A binder for this site on a DUF1569 domain-containing protein from a Flavobacteriia bacterium has to cope with mixed chemistry. Greasy methionines, phenylalanines and prolines lie among histidines and charged side chains, so covering the nonpolar surface risks burying polar groups without a partner.

Target sequence: MTFIPWDLSQILQILEPLHEKCQPHWGSFSAQRMVEHLCGGLKMSMGKITFPMEVSEDKSMKMKAFLRNDQPFAHNIPVGFVRPQVPVAHEELALAIDEFIHEFLAFNEYYEANPTRQHTHPFFGSLNHEEWILLHRKHITHHFEQFGLLNV

The starting design is a 72-residue minibinder with three helices: MRLRYIFNPDGKSLEELLFYVAAYLIWLEMMLEQLKKMTDDPNDEEIKEARKWVKEEKEEALEFFEELKKEQ

Folding the sequences together gives this model.
Amino acid sequence: MTFIPWDLSQILQILEPLHEKCQPHWGSFSAQRMVEHLCGGLKMSMGKITFPMEVSEDKSMKMKAFLRNDQPFAHNIPVGFVRPQVPVAHEELALAIDEFIHEFLAFNEYYEANPTRQHTHPFFGSLNHEEWILLHRKHITHHFEQFGLLNV
Amino acid sequence: MRLRYIFNPDGKSLEELLFYVAAYLIWLEMMLEQLKKMTDDPNDEEIKEARKWVKEEKEEALEFFEELKKEQ
């Protein structure tokens, strides 16, 4: 399949129909939780989170091959059960979308200022700017599909 | 505690810290499931170690969350 391009205006155009009461086609995310989750991924890719564990190169090379292929994340991956008492970070969806815009722009600026920097993911290994973009494109496409944003 | 180092609580609200912890855990779960899918041997020792580590991260995150609540 083709994944959403790394382009903020196209991403925001696709997000335009999303509102607080939209229901996911699978899993239990609210619309706001989904957007906040994407923000978290962007923060990780800028080295704001470091990991004490890393799989062998054999496995990380397979995971990097997945980044470059045309396969999406599977829909039947169990959404990890974050306990219900963990609150959302923002009072409303519009504020979460504002944070997403900020993080998207910050990610681009970070790698423009640091073009050779890499950050280690425990399962993907050390990822550069292009590889992080590939991961984010799959991740955003997966969750936009989850909320029916791609088939309208 | 290790998560305090990772998430640096200085200057962040409790809600912000809980958001990052939740996002971190969800990412770990999604990527672990993808790693398992890319691994041929269902008894692979690295998958067993990764599952154990993710379980430990979730337990430590719950402890961190309770600690943060006490600081409010």
């Amino acid at each position: 399949m083709t994944f959403i391009p790394w382009d903020l205006s196209q991403i925001l155009q696709i997000l335009e129909p999303l509102h607080e009461k939209c229901q996911p086609h699978w899993g239990s995310f609210s619309a706001q939780r989904m957007v906040e989750h994407l923000c978290g991924g962007l923060k990780m890719s800028m080295g704001k989170i470091t990991f004490p564990m890393e799989v062998s190169e054999d496995k990380s090379m397979k995971m990097k091959a997945f980044l470059r292929n045309d396969q999406p994340f599977a829909h039947n991956i169990p959404v990890g059960f974050v306990r219900p008492q963990v609150p959302v970070a923002h009072e409303e969806l519009a504020l979460a979308i504002d944070e997403f815009i900020h993080e998207f722009l910050a990610f681009n600026e970070y790698y423009e200022a640091n073009p050779t920097r890499q950050h280690t993911h425990p399962f993907f290994g050390s990822l550069n700017h292009e590889e992080w973009i590939l991961l984010h494109r799959k991740h955003i496409t997966h969750h936009f599909e989850q909320f029916g944003l791609l088939n309208v | 505690m290790r998560l305090r180092y990772i998430f640096n609580p200085d200057g962040k609200s409790l809600e912000e810290l809980l958001f990052y912890v939740a996002a971190y855990l969800i990412w770990l779960e999604m990527m672990l499931e993808q790693l398992k899918k890319m691994t041929d041997d269902p008894n692979d020792e690295e998958i067993k170690e990764a599952r154990k580590w993710v379980k430990e991260e979730k337990e430590e995150a719950l402890e961190f969350f309770e600690e943060l609540k006490k600081e409010q």

Every structure here, like every gain, loss or tie in binding, is a computational estimate rather than a measurement. Each trial mutates the reference, meaning the best design so far.

## Trial 1: position 28

With alanine in place of Leu28, in the binder's second helix, predicted binding stays put. Leucine only grazes the target's Phe51, Pro122 and Phe123, and alanine still brushes Phe123, so there is probably little packing to lose. The starting design remains the reference.

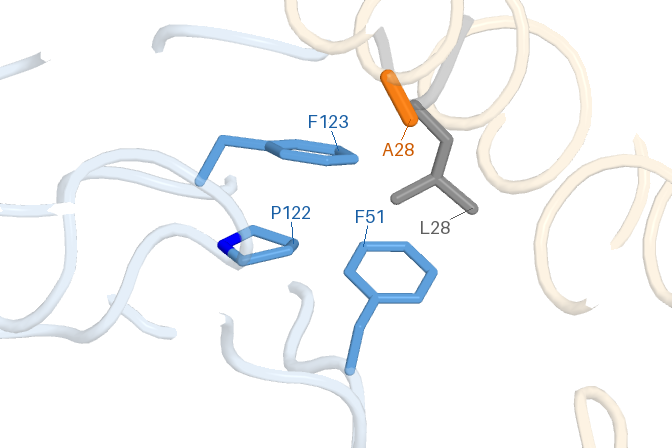
Alanine in place of Leu28 near Phe51, Pro122 and Phe123, with the old side chain gray, the new one orange and target residues blue. Dashes in these pictures mark polar contacts in a single prediction; the text goes by what most predictions agree on, which may be fewer bonds.

## Trial 2: positions 30 and 65

With asparagine in place of Met30 and threonine in place of Phe65, modelled binding is weaker than the reference's. Met30, in the second helix, rests against the target's His139, while Phe65, in the third, has no lasting target contact. The variant cannot be placed reliably on the target. Lost interface packing or a loosened binder core could be responsible, and both mutations are dropped.

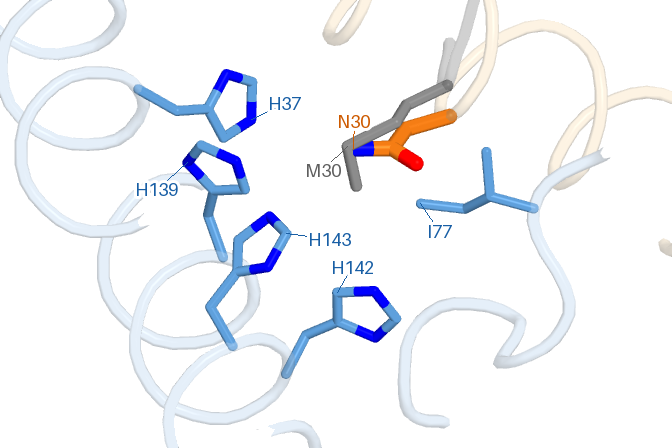
Asparagine in place of Met30, with the target's His37, Ile77, His139, His142 and His143.

## Trial 3: position 18

Tyrosine in place of Leu18, in the second helix, is predicted to help. Leucine lies against the target's Pro87, whereas tyrosine reaches Phe81 and Val82. The broad ring may cover this nonpolar loop better. This variant becomes the reference.

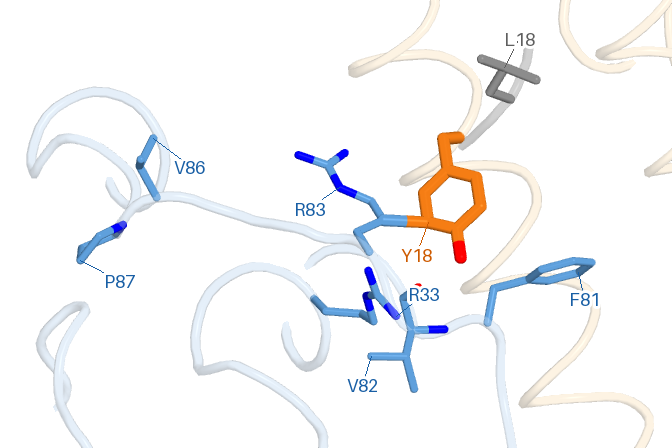
Tyrosine in place of Leu18, with target residues including Phe81, Val82 and Pro87.

## Trial 4: position 23

With glutamate in place of Ala23, also in the second helix, computed binding goes up. Alanine touches the target's His37 and hydrogen bonds to it through the backbone. Glutamate also hydrogen bonds to His37, forms a salt bridge with Arg33 and leans on Phe51. A carboxylate suits these polar partners, which plausibly explains the gain, although the whole binder also shifts. Glu23 is carried forward.

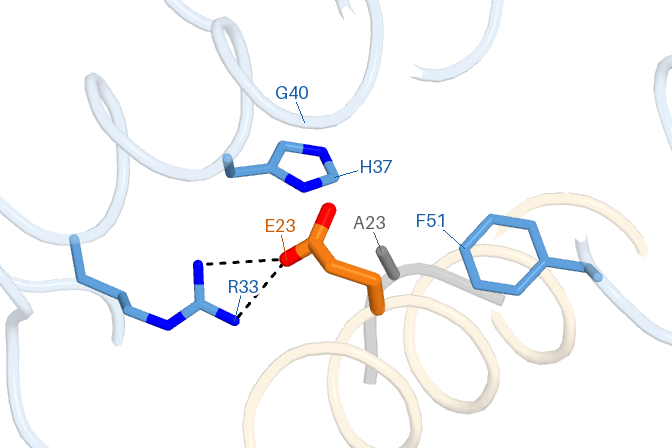
Glutamate in place of Ala23, with the target's Arg33, His37 and Phe51 and the old binder laid onto the new pose.

## Trial 5: position 6

Tyrosine in place of Ile6, in the first helix, gives stronger predicted binding than the reference. Both side chains sit against the target's Pro52. Aromatic rings stack well on proline, and the binder's Tyr24 gains a hydrogen bond to the target's Glu54, but the contacts do not settle the cause. Tyr6 joins the reference.

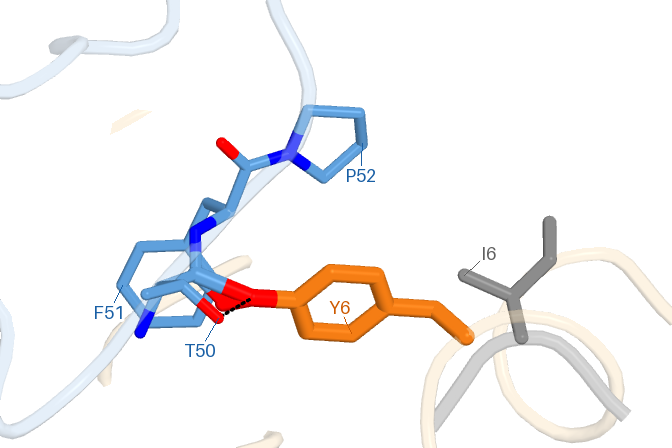
Tyrosine in place of Ile6, beside the target's Thr50, Phe51 and Pro52.

## Trial 6: positions 18 and 50

Isoleucine in place of Tyr18, together with methionine in place of Ala50, is predicted to help. Tyr18, by now resting on the target's Pro87, gives way to a side chain that just skims Val86. In the third helix, Ala50 has no stable contact in the reference, but methionine reaches the target's Met63 and Lys59, whose long carbon stem offers nonpolar surface. That packing is a plausible source of the gain, but the pose shifts and neither mutation is tested alone. Both are kept.

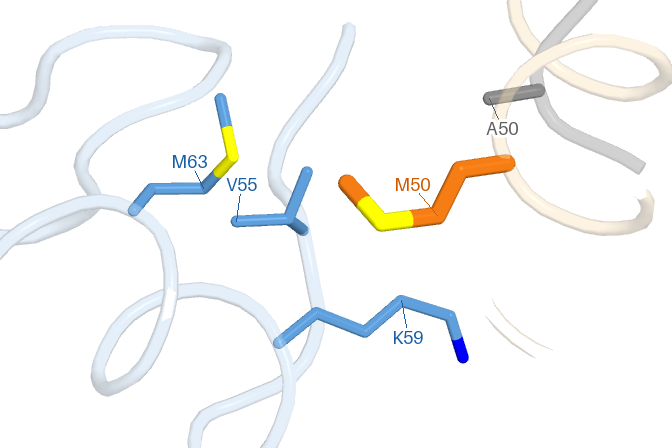
Methionine in place of Ala50, with the target's Val55, Lys59 and Met63 and the old binder laid onto the new pose.

## Trial 7: position 29

With aspartate in place of Glu29, in the second helix, expected binding holds steady. Either acid touches the target's Phe81 and forms a salt bridge with Arg83, so the shorter one apparently does the same job. Glu29 stays.

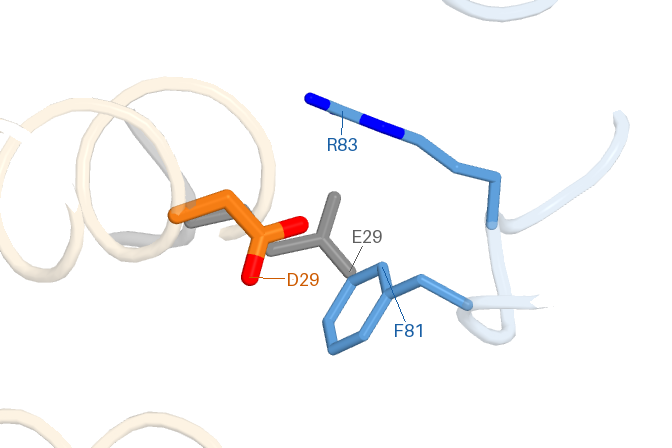
Aspartate in place of Glu29, near the target's Phe81 and Arg83.

## Trial 8: positions 19, 44 and 53

With tyrosine in place of Phe19, glutamine in place of Asp44 and glutamate in place of Trp53, the modelled association is stronger than the reference's.

In the second helix, Phe19 only brushes the target's Arg33, Glu36, Ile49 and Val86. Tyrosine, with its added hydroxyl, hydrogen bonds to Glu36 and settles against Pro87, Val88 and Ala89. In the third helix, Asp44 grazes the target's Lys62, and glutamine makes no lasting contact. Trp53 lies across the target's Met53, Glu54 and Val55, while glutamate trades that packing for a salt bridge with Lys59.

The new polar pairings look favorable, but the credit cannot be divided. All three mutations enter the reference.

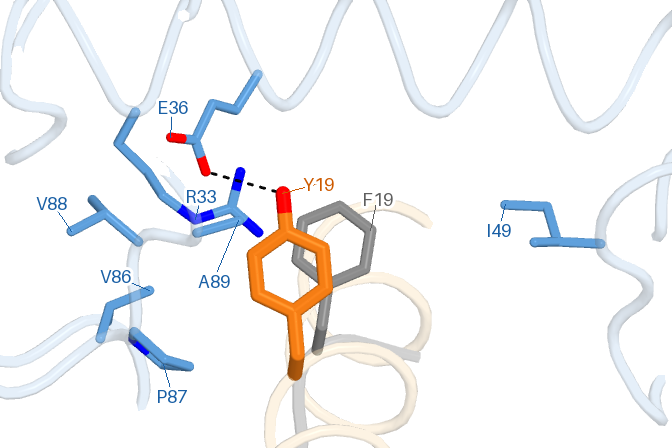
Tyrosine in place of Phe19, with target residues including Glu36, Pro87, Val88 and Ala89.

## Trial 9: position 58

Isoleucine in place of Lys58, in the third helix, is predicted to make no real difference. Lysine has no firm target contact. Isoleucine reaches the target's Phe81, but the binder's Leu25 loses its hold on that ring, so the effects may cancel. The reference is unchanged.

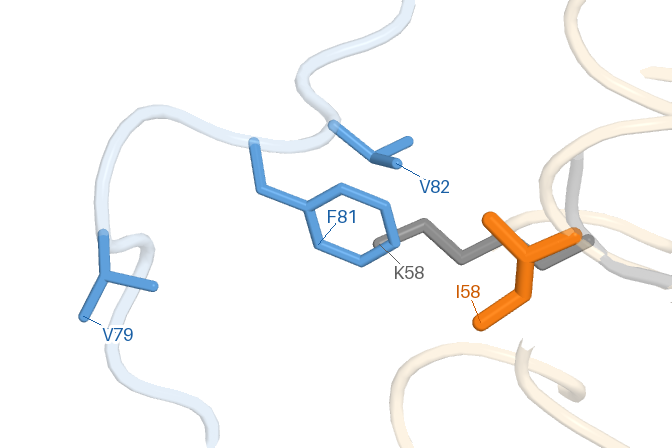
Isoleucine in place of Lys58, near the target's Val79, Phe81 and Val82.

## Trial 10: positions 33 and 58

With alanine in place of Glu33 and isoleucine in place of Lys58, computed binding stays level. Position 33, in the second helix, touches the target's Asn76 either way, suggesting that its charge matters little. This time Ile58 makes no consistent target contact. Neither mutation is kept.

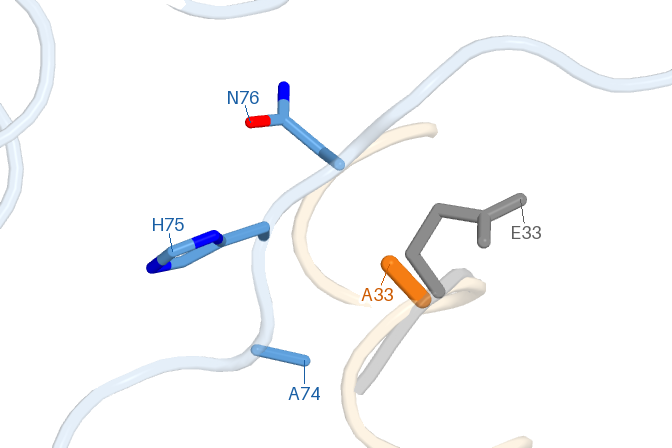
Alanine in place of Glu33, beside the target's Ala74, His75 and Asn76.

## Trial 11: position 20

Methionine in place of Tyr20, in the second helix, gives predicted binding about as strong as the reference's. Tyrosine rests on the target's Ile49, and methionine keeps that contact while adding Phe51. A flexible nonpolar chain seems to serve as well as a ring. Tyr20 stays.

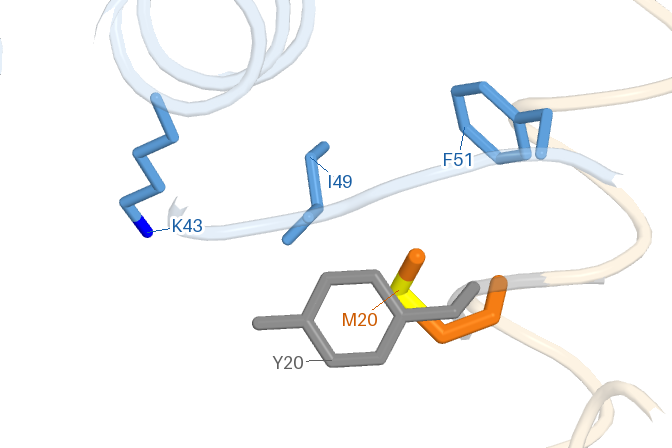
Methionine in place of Tyr20, with the target's Lys43, Ile49 and Phe51.

## Trial 12: position 20

Phenylalanine in place of Tyr20 appears to do nothing for modelled binding. The ring still meets the target's Ile49, so the hydroxyl looks dispensable. The reference stands.

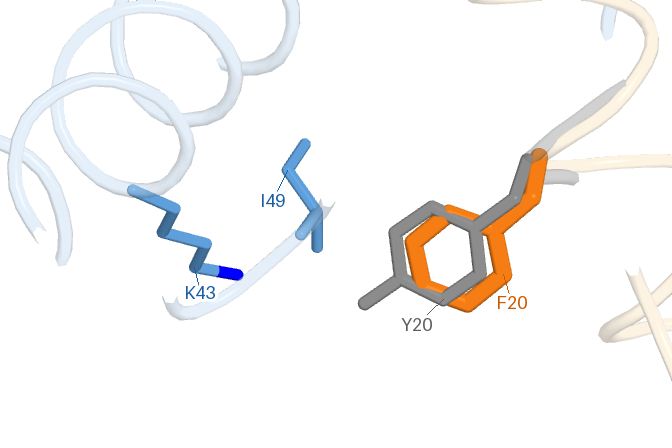
Phenylalanine in place of Tyr20, with the target's Lys43 and Ile49.

## Trial 13: position 66

With lysine in place of Glu66, late in the third helix, predicted binding hardly moves. Neither side chain engages the target consistently, which probably explains why reversing the charge is tolerated. Glu66 is retained.

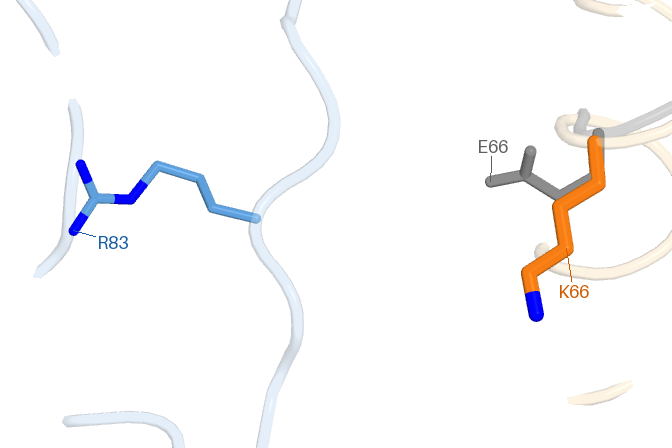
Lysine in place of Glu66, with the target's Arg83.

## Trial 14: position 62

With glutamate in place of Leu62, in the third helix, the computed interaction is about as strong as the reference's. Leucine touches the target's Phe81 and glutamate does not. That contact may be minor, or offset as the binder's Ala22 and Phe65 meet the target's Val86 and Pro84. Leu62 stays.

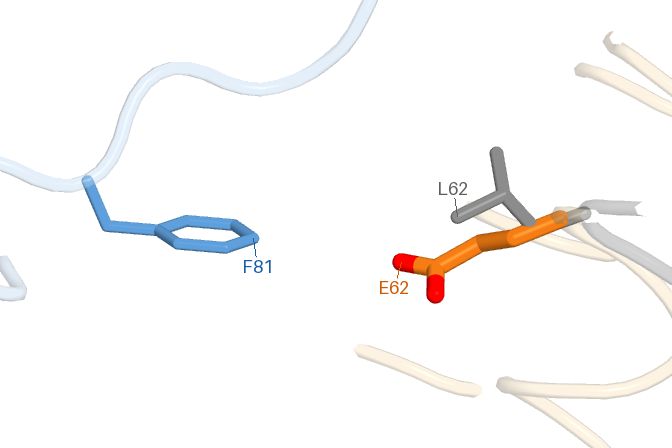
Glutamate in place of Leu62, with the target's Phe81.

## Trial 15: positions 29 and 62

Aspartate in place of Glu29, combined with glutamate in place of Leu62, is predicted to have little effect. Position 29 moves from the target's Val79 to Phe81, while position 62 again lets go of Phe81. This loop seems to accept several arrangements, and neither mutation is adopted.

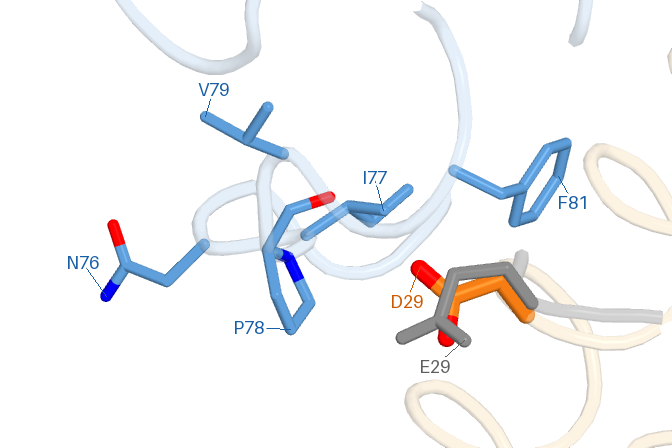
Aspartate in place of Glu29, with target residues including Val79 and Phe81.

## Trial 16: position 62

With phenylalanine in place of Leu62, expected binding stays about the same. The side chain swaps the target's Phe81 for Pro84. With leucine, glutamate and phenylalanine faring alike, this position probably contributes little. The reference holds.

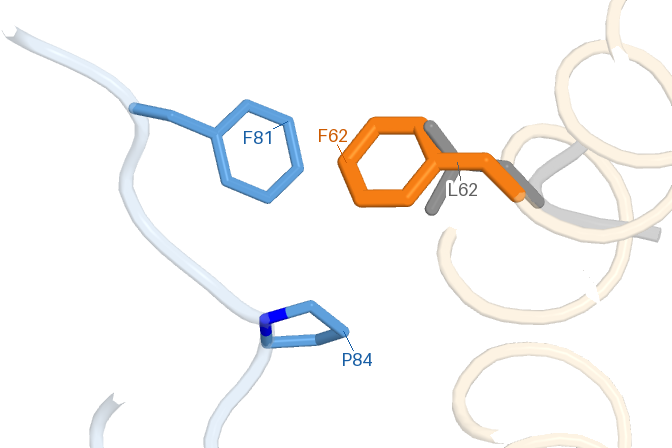
Phenylalanine in place of Leu62, near the target's Phe81 and Pro84.

## Trial 17: position 6

Valine in place of Tyr6 gives predicted binding on a par with the reference. Tyrosine now lies along the target's Thr50, Phe51 and Pro52, hydrogen bonding to Thr50 and the Phe51 backbone. Valine keeps only the Pro52 contact. The contacts do not explain the tie, but it suggests the ring is not essential in this pose, despite its earlier advantage over isoleucine. Tyr6 remains.

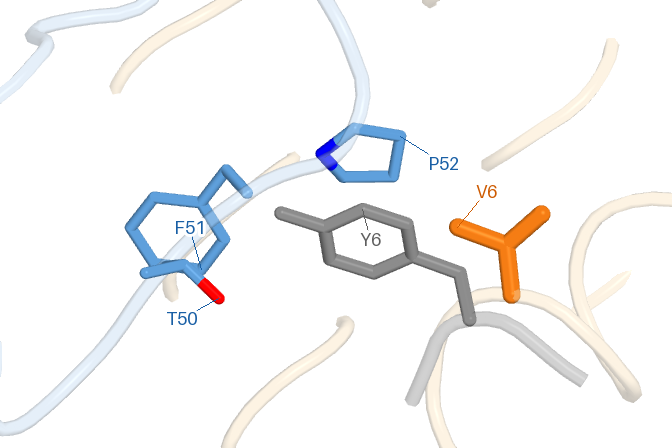
Valine in place of Tyr6, beside the target's Thr50, Phe51 and Pro52.

## Trial 18: position 50

Glutamine in place of Met50 is predicted to hurt badly. Methionine nestles against the target's Lys59 and Met63, while glutamine finds no stable contact and the binder adopts a different pose. The side chains are similar in length, so the polar amide is probably a poor match for this greasy spot. Met50 stays.

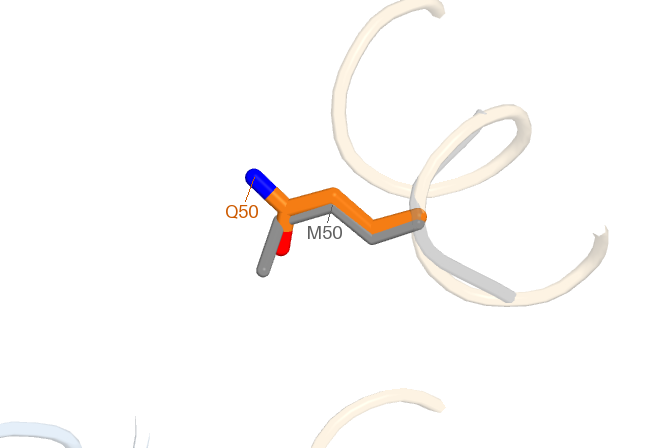
Glutamine in place of Met50, with the old binder laid onto the new pose and no target residue close enough to draw.

## What the predictions favor

The best design is the one from trial 8, carrying Tyr6, Ile18, Tyr19, Glu23, Gln44, Met50 and Glu53. It is predicted to bind far better than the starting design, with a confidently modelled interface.

Final sequence: MRLRYYFNPDGKSLEELIYYVAEYLIWLEMMLEQLKKMTDDPNQEEIKEMRKEVKEEKEEALEFFEELKKEQ

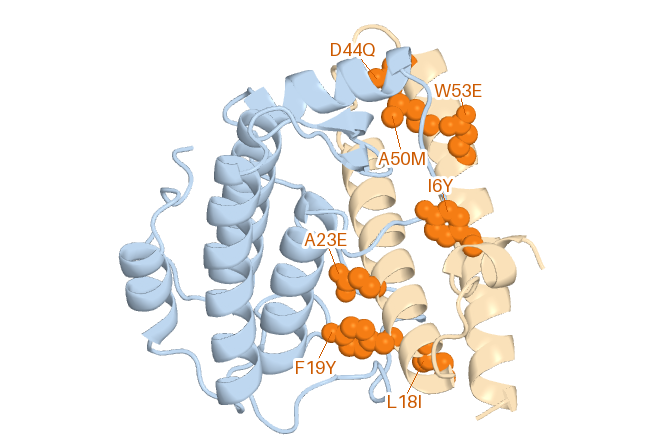
The final complex, with the target pale blue, the binder pale orange and side chains that differ from the start as orange spheres.

The predictions favor a nonpolar center along the binder's second helix. Ile26 meets the target's Phe29 and His37, Trp27 lies among His37, Met44, His121 and His139, and Met30 and Met31 cover Phe73 and Phe123. Nearby, the binder's Tyr6, Phe7 and Tyr24 gather around the target's Phe51 and Pro52. Most of these roles are read from the structure alone.

The clearest single-mutation evidence favors an acid at binder position 23, facing the target's Arg33 and His37, and a long nonpolar side chain at position 50, against Lys59 and Met63. Tyr19 paired with the target's Glu36 and Glu53 paired with its Lys59 also look useful, though they are supported only as part of a group.

The models argue against a polar amide at binder position 50, and against making positions 30 and 65 smaller and polar together. Position 20 accepts each large hydrophobic side chain tried, while the substitutions at 28, 29, 33, 58, 62 and 66 leave predicted binding about where it was.